The target is a DUF4440 domain-containing protein from Ditylenchus destructor.

Target sequence: MPLSQKEVDCLMHGLEEEFRKAFTDRDAKAIAELYHPQATLVFTGVKCDYGREAILKTYQEFMAAAPAPFQIFPELNAEAANGEYLITRGKYTWKDDEKKHYEQVFKKGADGKYLIYHDEFTP

Starting nanobody, numbered sequentially: QVQLVETGGGSVQAGDSLTLSCAASERYTFETAVGWYRQVPGKEREPVAALGYIMRYTNYADSVEGRFTISRDNAKNTMYLRMSSLKPEDTAVYYCAAFDEDSTTDGFDYWGQGTQVTVSS

The two are predicted to dock like this:
């Protein structure tokens, strides 16, 4: 059965809060575990990571510089294949800086847990 | 072994400007996250400024924002901390730091020995 828009928005909110907690804790390992083992992480025009090991190293570097908390402004939350995928797109910002684009695709595992499968940010 | 060496410290008057430099012994050392820290005797080392590499952001301690600027020049394998409108409270030993791409631990891996900055009233 396809997910309703309300169900999609609720799931995305929970996934966003889980990521935010790990980010605020500066826990690069916890962040990497939110990604699918074969996930891609793209910083538009800069680099692309494949897999959890590369993603972990990227977040270890990122956390070393003690980044500020971010805000997100979702513009689209959608599902595909009867909830097998969740898709979100919107803007994010550091402090009150210029808003920048993001897009994420989550994939549902056999246990019903969603992991980030594709993640792209405009740095 | 990568070595970081700070230069440019010294004694100045309140309101003066001073620029610290950090040179690395190996090329590409600063093609990563970098930072400046400072320590007053009897207190913990505290972050002053950080500059990302992948995500292009700058983070400053509240006490120095608007007065200090972190930068890097990868062609010269050097990073800088430009300090303006210095206050007696800025008196400390300043350390530069860099992330090791091969690290499996949190935080910065390479540290300089420090340079003293003293700001008189």
């Amino acid at each position: 059965m396809p997910l309703s828009q309300k169900e999609v928005d609720c799931l995305m909110h929970g996934l966003e809060e889980e990521f935010r907690k790990a980010f605020t804790d500066r826990d690069a390992k916890a962040i990497a575990e939110l990604y699918h083992p074969q996930a891609t992480l793209v910083f538009t025009g800069v680099k692309c990571d494949y897999g959890r090991e590369a993603i972990l190293k990227t977040y270890q570097e990122f956390m070393a510089a003690a980044p500020a908390p971010f805000q997100i402004f979702p513009e689209l939350n959608a599902e595909a294949a009867n909830g097998e995928y969740l898709i979100t797109r919107g803007k994010y910002t550091w402090k009150d800086d210029e808003k920048k684009h993001y897009e994420q695709v989550f994939k549902k595992g056999a246990d019903g847990k969603y992991l980030i499968y594709h993640d792209e940010f405009t740095p | 072994q990568v070595q970081l060496v700070e230069t440019g410290g010294g004694s100045v008057q309140a309101g003066d400007s001073l620029t610290l430099s950090c040179a690395a012994s190996e090329r590409y050392t600063f093609e990563t996250a970098v930072g400046w820290y400072r320590q007053v005797p009897g207190k913990e080392r505290e972050p002053v400024a950080a500059l990302g590499y992948i995500m292009r952001y700058t983070n400053y301690a509240d006490s120095v924002e608007g007065r200090f600027t972190i930068s890097r020049d990868n062609a010269k394998n050097t990073m800088y901390l430009r300090m303006s409108s210095l206050k007696p409270e800025d008196t400390a030993v300043y350390y530069c730091a860099a992330f090791d791409e091969d690290s499996t631990t949190d935080g910065f891996d390479y540290w300089g020995q420090g340079t003293q900055v003293t700001v008189s009233s």

All structures and binding changes here come from computer predictions of each variant's interface, not from measurements.

## Mutant 1

For the binder carrying Ile54→Phe/Phe99→Gln/Thr104→Leu, predicted association is strongly disfavored relative to the incumbent, the starting design. Ile54 in CDR2 normally rests against the target's Phe43, Lys47 and Glu61, and Phe99 in CDR3 against its Gln60 and Glu61. Enlarging one and making the other polar may spoil both fits, but the mutant cannot be placed reliably.

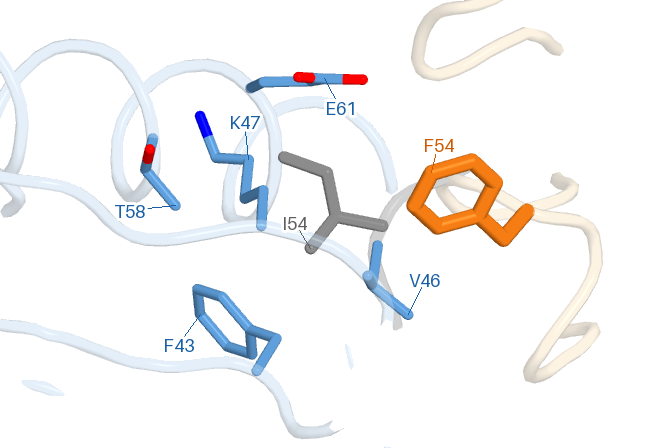
Ile54→Phe (old side chain gray, new orange) is overlaid on the earlier pose beside target Phe43, Lys47 and Glu61 (blue). Dashes in these pictures mark polar contacts in a single prediction; the discussion ignores those that don't recur across predictions.

## Mutant 2

The model suggests that Glu101→Asp/Thr104→Leu/Phe108→Trp leaves affinity lower than before. Trp108 keeps the contact with target Ala64, Leu104 reaches target Glu53, and the binder's Asp109 gains a salt bridge to target Lys57. However, Asp101 sits near the target's Glu61, and repulsion may outweigh those gains.

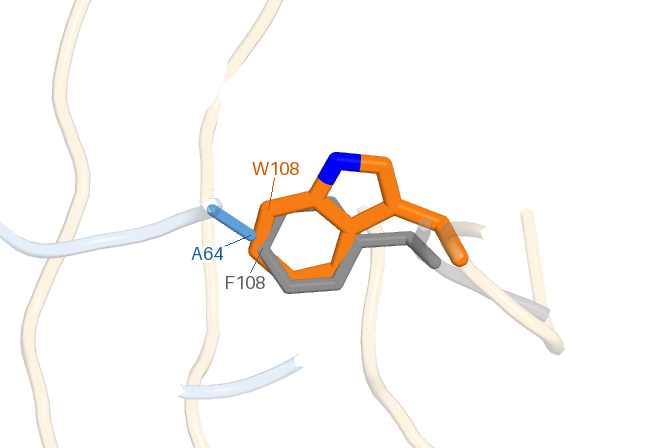
Phe108→Trp is shown beside target Ala64, with the old binder overlaid on the new pose.

## Mutant 3

It would seem that Met55→Val/Asn59→Phe/Phe108→Glu leaves affinity much lower, and no dependable pose emerges. Met55 reaches into a hydrophobic patch formed by target Phe43, Phe62, Tyr92, Trp94 and Pro123, which valine is probably too short to fill. Phe59 also cannot make asparagine's hydrogen bond to the target's Ala66 backbone, and Glu108 brings charge to a nonpolar contact.

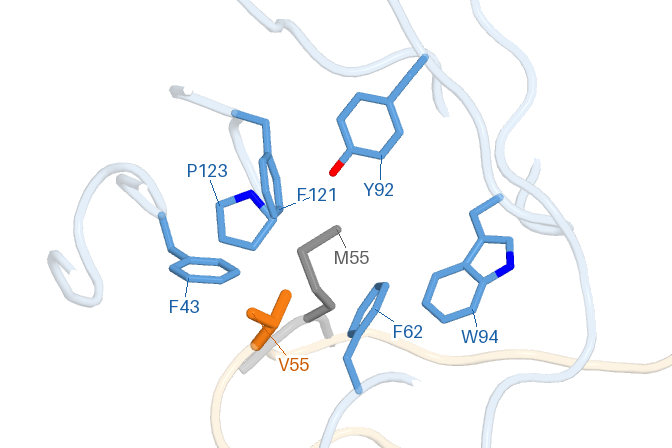
Met55→Val is shown among target Phe43, Phe62, Tyr92 and Trp94.

## Mutant 4

The predicted affinity conferred by Ala33→Val/Phe99→Tyr/Phe108→Tyr trails that of the incumbent. Ala33 in CDR1 lies against target Glu61 and hydrogen-bonds to it through the backbone. A branched valine might crowd that spot, although the uncertain pose leaves the cause open.

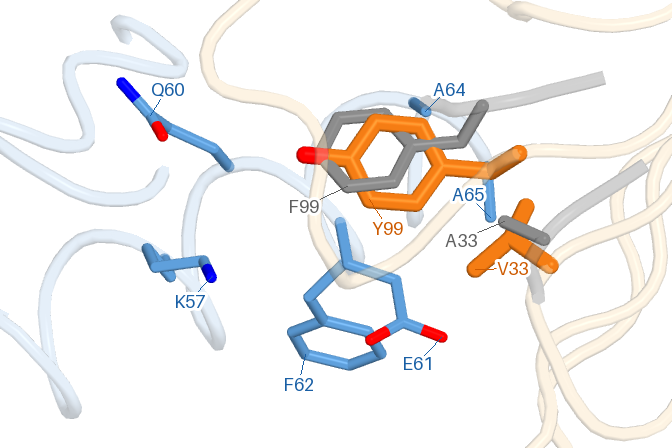
Phe99→Tyr and Ala33→Val are shown near target Gln60, Glu61 and Ala64.

## Mutant 5

With Thr32→Tyr/Tyr53→Arg/Ile54→Asn, predicted affinity falls sharply, and the binder finds no convincing placement. Thr32 ordinarily hydrogen-bonds to target Glu61, which Tyr53 only grazes. Asn54 puts a polar amide where isoleucine met target Phe43, a plausible cost.

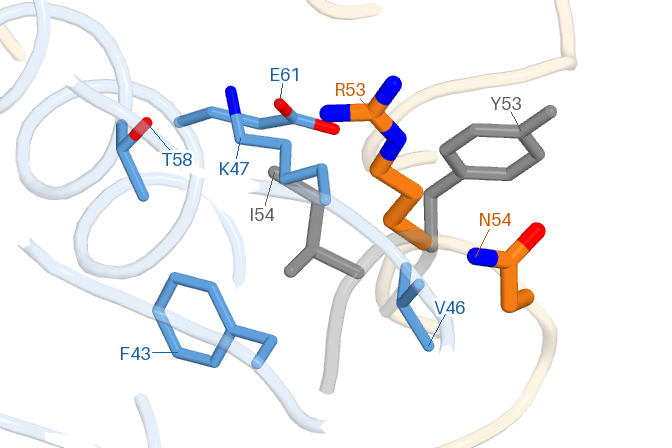
Ile54→Asn and Tyr53→Arg are overlaid on the earlier pose near target Phe43, Lys47 and Glu61.

## Mutant 6

For the Ala33→Tyr/Thr104→Leu/Phe108→Met variant, the interface is predicted to bind far worse. There is no trustworthy pose to inspect, but tyrosine may be too bulky for alanine's place against target Glu61. The binder also gives up the ring that met target Ala64.

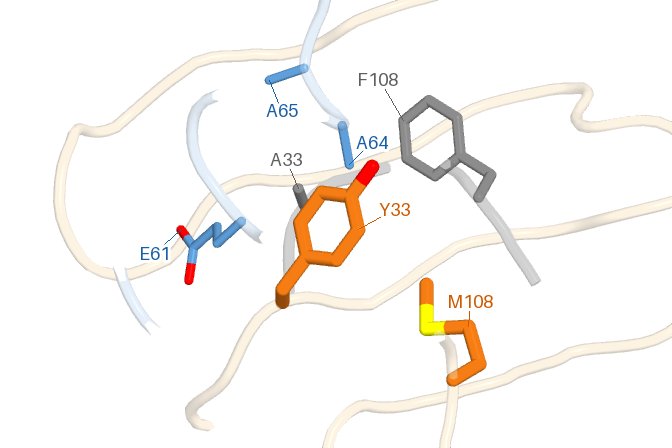
Ala33→Tyr and Phe108→Met are shown beside target Glu61, Ala64 and Ala65.

## Mutant 7

For the binder carrying Thr32→Phe/Tyr53→Asn/Phe99→Tyr, predicted association is on par with the incumbent. Phe32 trades a hydrogen bond to target Glu61 for packing, while Asn53 stays marginal. Tyr99 adds contact with target Ala64 and a hydrogen bond to the Glu61 backbone, so gains and losses may cancel.

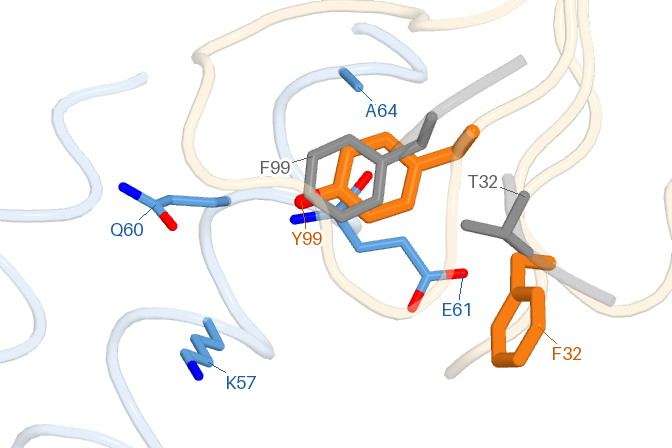
Phe99→Tyr and Thr32→Phe are shown near target Gln60, Glu61 and Ala64.

## Mutant 8

The model suggests that Thr105→Pro/Gly107→Ala/Phe108→Ile leaves affinity far lower than before, with the pose unresolved. Thr105 and Gly107 only skim target Gln60 and Ala64, but adding proline and removing glycine could restrict CDR3's shape. Isoleucine also lacks Phe108's flat face against the target.

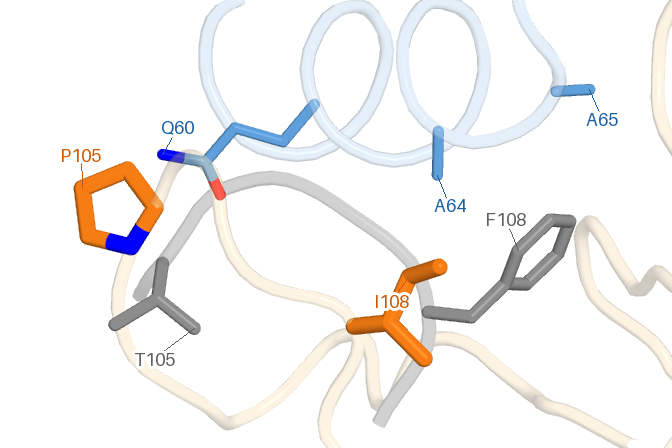
Phe108→Ile and Thr105→Pro are shown near target Gln60, Ala64 and Ala65.

## Mutant 9

It would seem that Ala50→Thr/Gly52→Met/Phe99→Tyr leaves affinity higher, making this the new incumbent. Thr50 keeps alanine's contact with target Ala65 and adds a hydrogen bond to its backbone. Met52 reaches target Glu61 and Phe62, where glycine made no lasting contact, and Tyr99 extends to target Ala64.

Nearby, the binder's Arg56 picks up target Pro123, while Met55 loses it along with Tyr92 and Trp94. Tyr99 also appeared in two mutants that brought no gain, so the CDR2 pair may matter more, though neither change is tested alone.

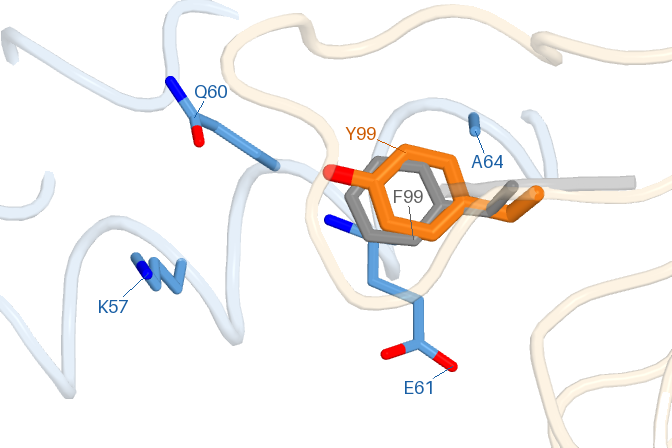
Phe99→Tyr is shown beside target Gln60, Glu61 and Ala64.

## Mutant 10

The predicted affinity conferred by Ala33→Asp/Thr104→Glu/Gly107→Glu exceeds that of the incumbent, and all three changes carry forward. Asp33 keeps the backbone hydrogen bond to target Glu61 and adds contact with Ala65, despite bringing like charges together. Glu104 retains a backbone bond to target Gln60, and Glu107 remains peripheral.

The binder's Met52 shifts from target Glu61 toward Pro67 and Trp94, and Ile54 moves from Val46 to Phe62. Better hydrophobic packing could explain the gain.

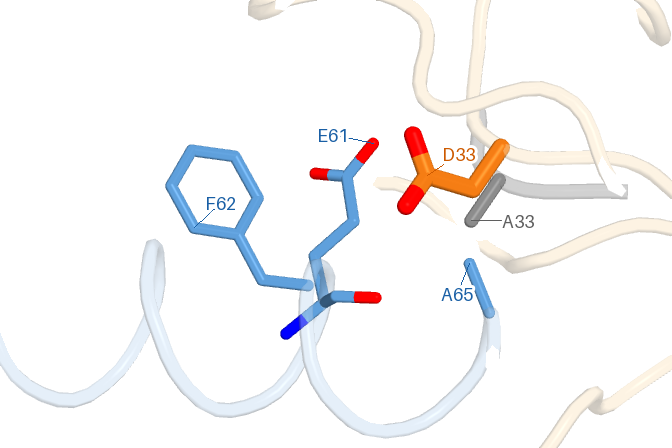
Ala33→Asp is shown beside target Glu61, Phe62 and Ala65.

## Mutant 11

With Tyr99→Thr/Asp106→Leu/Glu107→Leu, predicted affinity falls steeply and the pose becomes unreliable. Threonine probably cannot span target Glu61 and Ala64 as Tyr99 does. Asp106 touches target Gln60 and pairs backbone to backbone with Ala64, an arrangement that two new leucines might disturb.

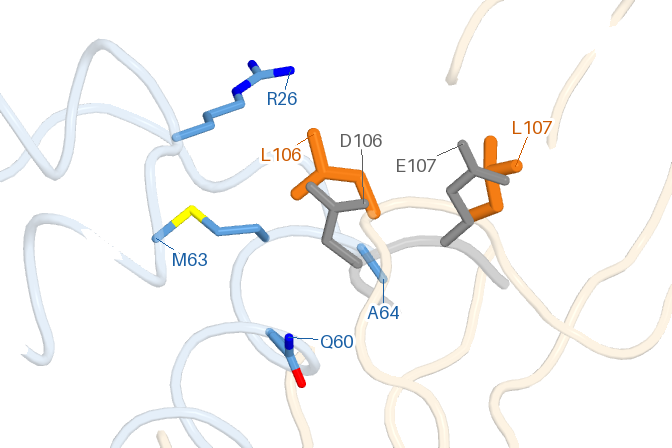
Asp106→Leu and Glu107→Leu are overlaid on the earlier pose near target Gln60, Met63 and Ala64.

## Mutant 12

For the Tyr57→Phe/Ser103→Gly/Glu107→Met variant, the interface is predicted to bind much worse. Phe57 still lies against target Trp94 and Asp97, Met107 stays peripheral, and Gly103 loses only faint contacts with target Lys57 and Gln60. These small differences do not explain so large a drop.

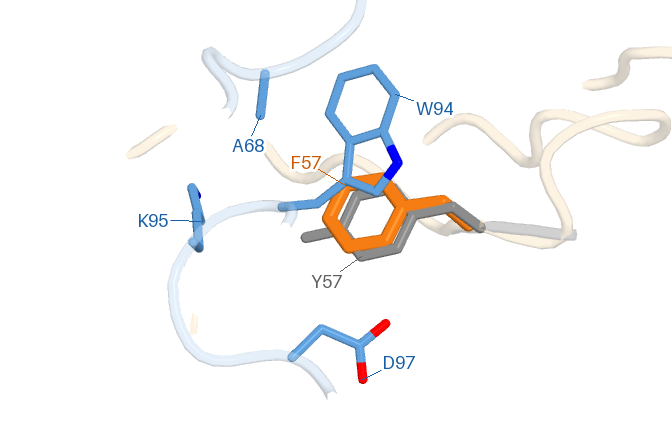
Tyr57→Phe is shown beside target Trp94, Lys95 and Asp97.

## Mutant 13

For the binder carrying Asp33→Glu/Tyr99→Phe/Phe108→Tyr, predicted association is heavily disfavored relative to the incumbent. Glu33 keeps the like charge near target Glu61 but loses the backbone hydrogen bond, and Phe99 loses its own bond to that residue. Met52 also leaves target Phe62. Tyr108's new bond to the target's Ala64 backbone apparently cannot compensate.

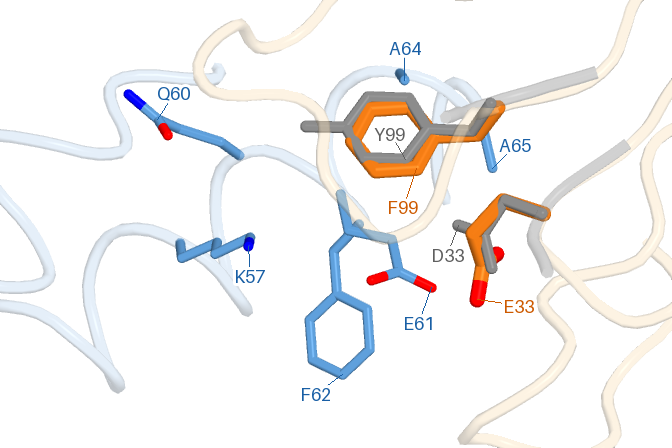
Asp33→Glu and Tyr99→Phe are shown near target Glu61, Ala64 and Ala65.

## Mutant 14

The model suggests that Glu101→Leu/Ser103→Asp/Asp106→Gly leaves affinity lower than before. Leu101 gains contact with target Glu61, and Asp103 stays marginal. Gly106 preserves the backbone pairing with target Ala64 but no longer meets Gln60. The binder's Tyr37 and Asn59 also lose hydrogen bonds to the target backbone, suggesting a looser fit overall.

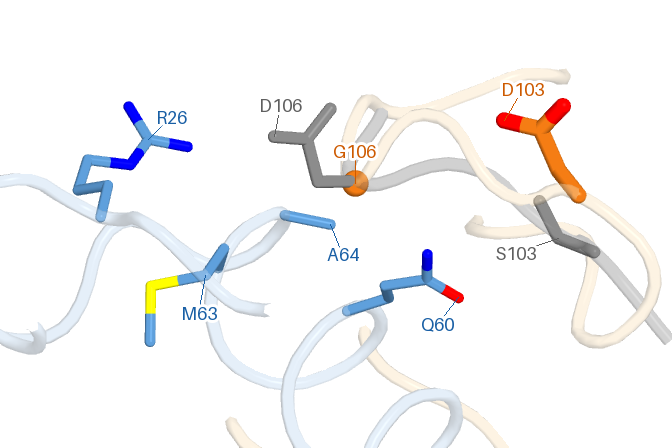
Asp106→Gly and Ser103→Asp are shown near target Gln60, Met63 and Ala64.

## Mutant 15

It would seem that Asp33→Lys/Thr50→Met/Asn59→Ile leaves affinity far lower, without a credible pose. Lysine looks complementary to target Glu61 but may be too long here. Met50 and Ile59 also remove the polar groups suited to bonding with the target backbone at Ala65 and Ala68.

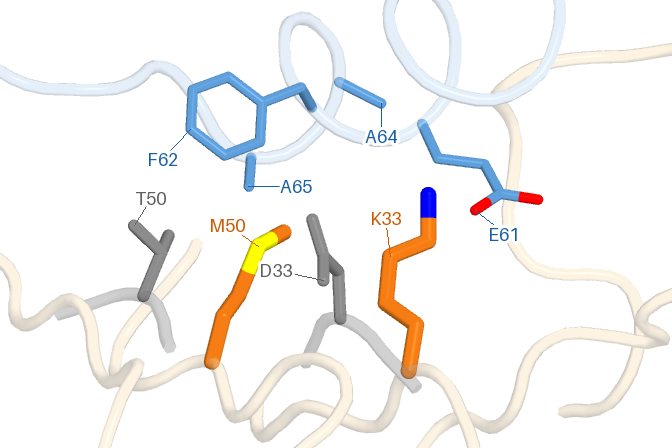
Asp33→Lys and Thr50→Met are shown near target Glu61, Phe62 and Ala65.

## Mutant 16

The predicted affinity conferred by Thr29→Val/Thr32→His/Glu104→Asp exceeds that of the incumbent, so these changes are kept. Val29 makes no lasting target contact, His32 preserves the hydrogen bond to target Glu61, and Asp104 keeps the backbone bond to target Gln60. Tyr99 gains contact with Gln60 but loses its bond to Glu61. The contacts offer no clear reason for the improvement.

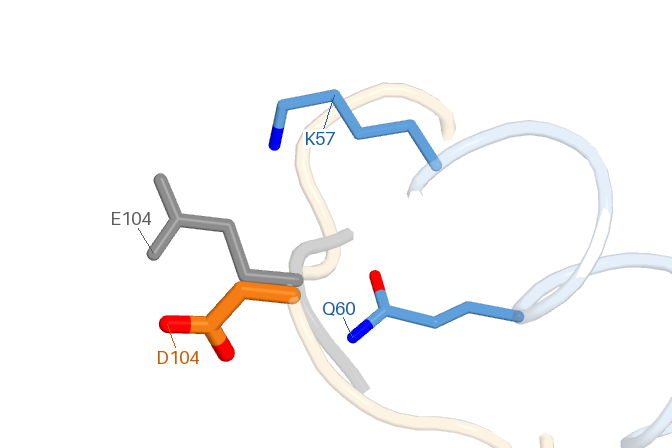
Glu104→Asp is shown beside target Lys57 and Gln60.

## What the target wants

Mutant 16 is the best design overall, with a confidently modelled interface and far better predicted binding than the start.

Final sequence: QVQLVETGGGSVQAGDSLTLSCAASERYVFEHDVGWYRQVPGKEREPVATLMYIMRYTNYADSVEGRFTISRDNAKNTMYLRMSSLKPEDTAVYYCAAYDEDSDTDEFDYWGQGTQVTVSS

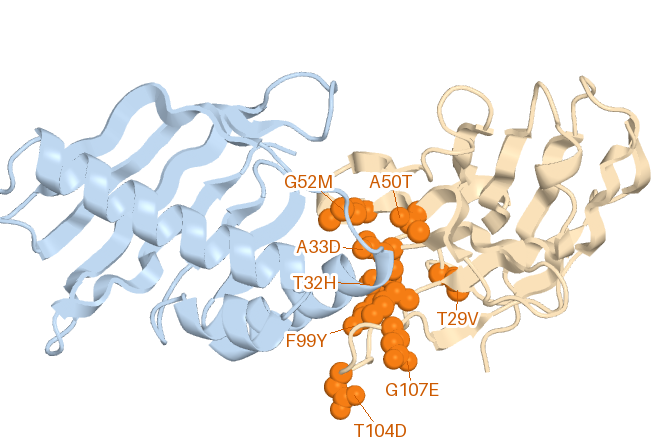
The final complex shows the target in pale blue and the binder in pale orange, with changed side chains as orange spheres.

The predictions favor hydrophobic CDR2 side chains, namely Met52, Ile54 and Met55, over the target's Phe43, Phe62, Tyr92 and Trp94, with Tyr57 alongside Trp94. Small polar groups at Thr50 and Asn59 bond to the target backbone at Ala65 and Ala68. The framework's Asp62 and Glu65 form salt bridges with target Lys95.

Along the target helix from Gln60 to Ala65, the favored binder has a hydrogen-bonding side chain at 32, a compact Asp33, aromatic Tyr99 and Phe108, and backbone bonds from Asp104 and Asp106.

The predictions argue against long or bulky residues at 33, loss of the ring at 99, and nonpolar residues at 59. Every mutant replacing Ile54, Met55, Asp106 or Phe108 also fares worse. Because changes always come in threes, these preferences are inferred from combinations rather than established for single residues.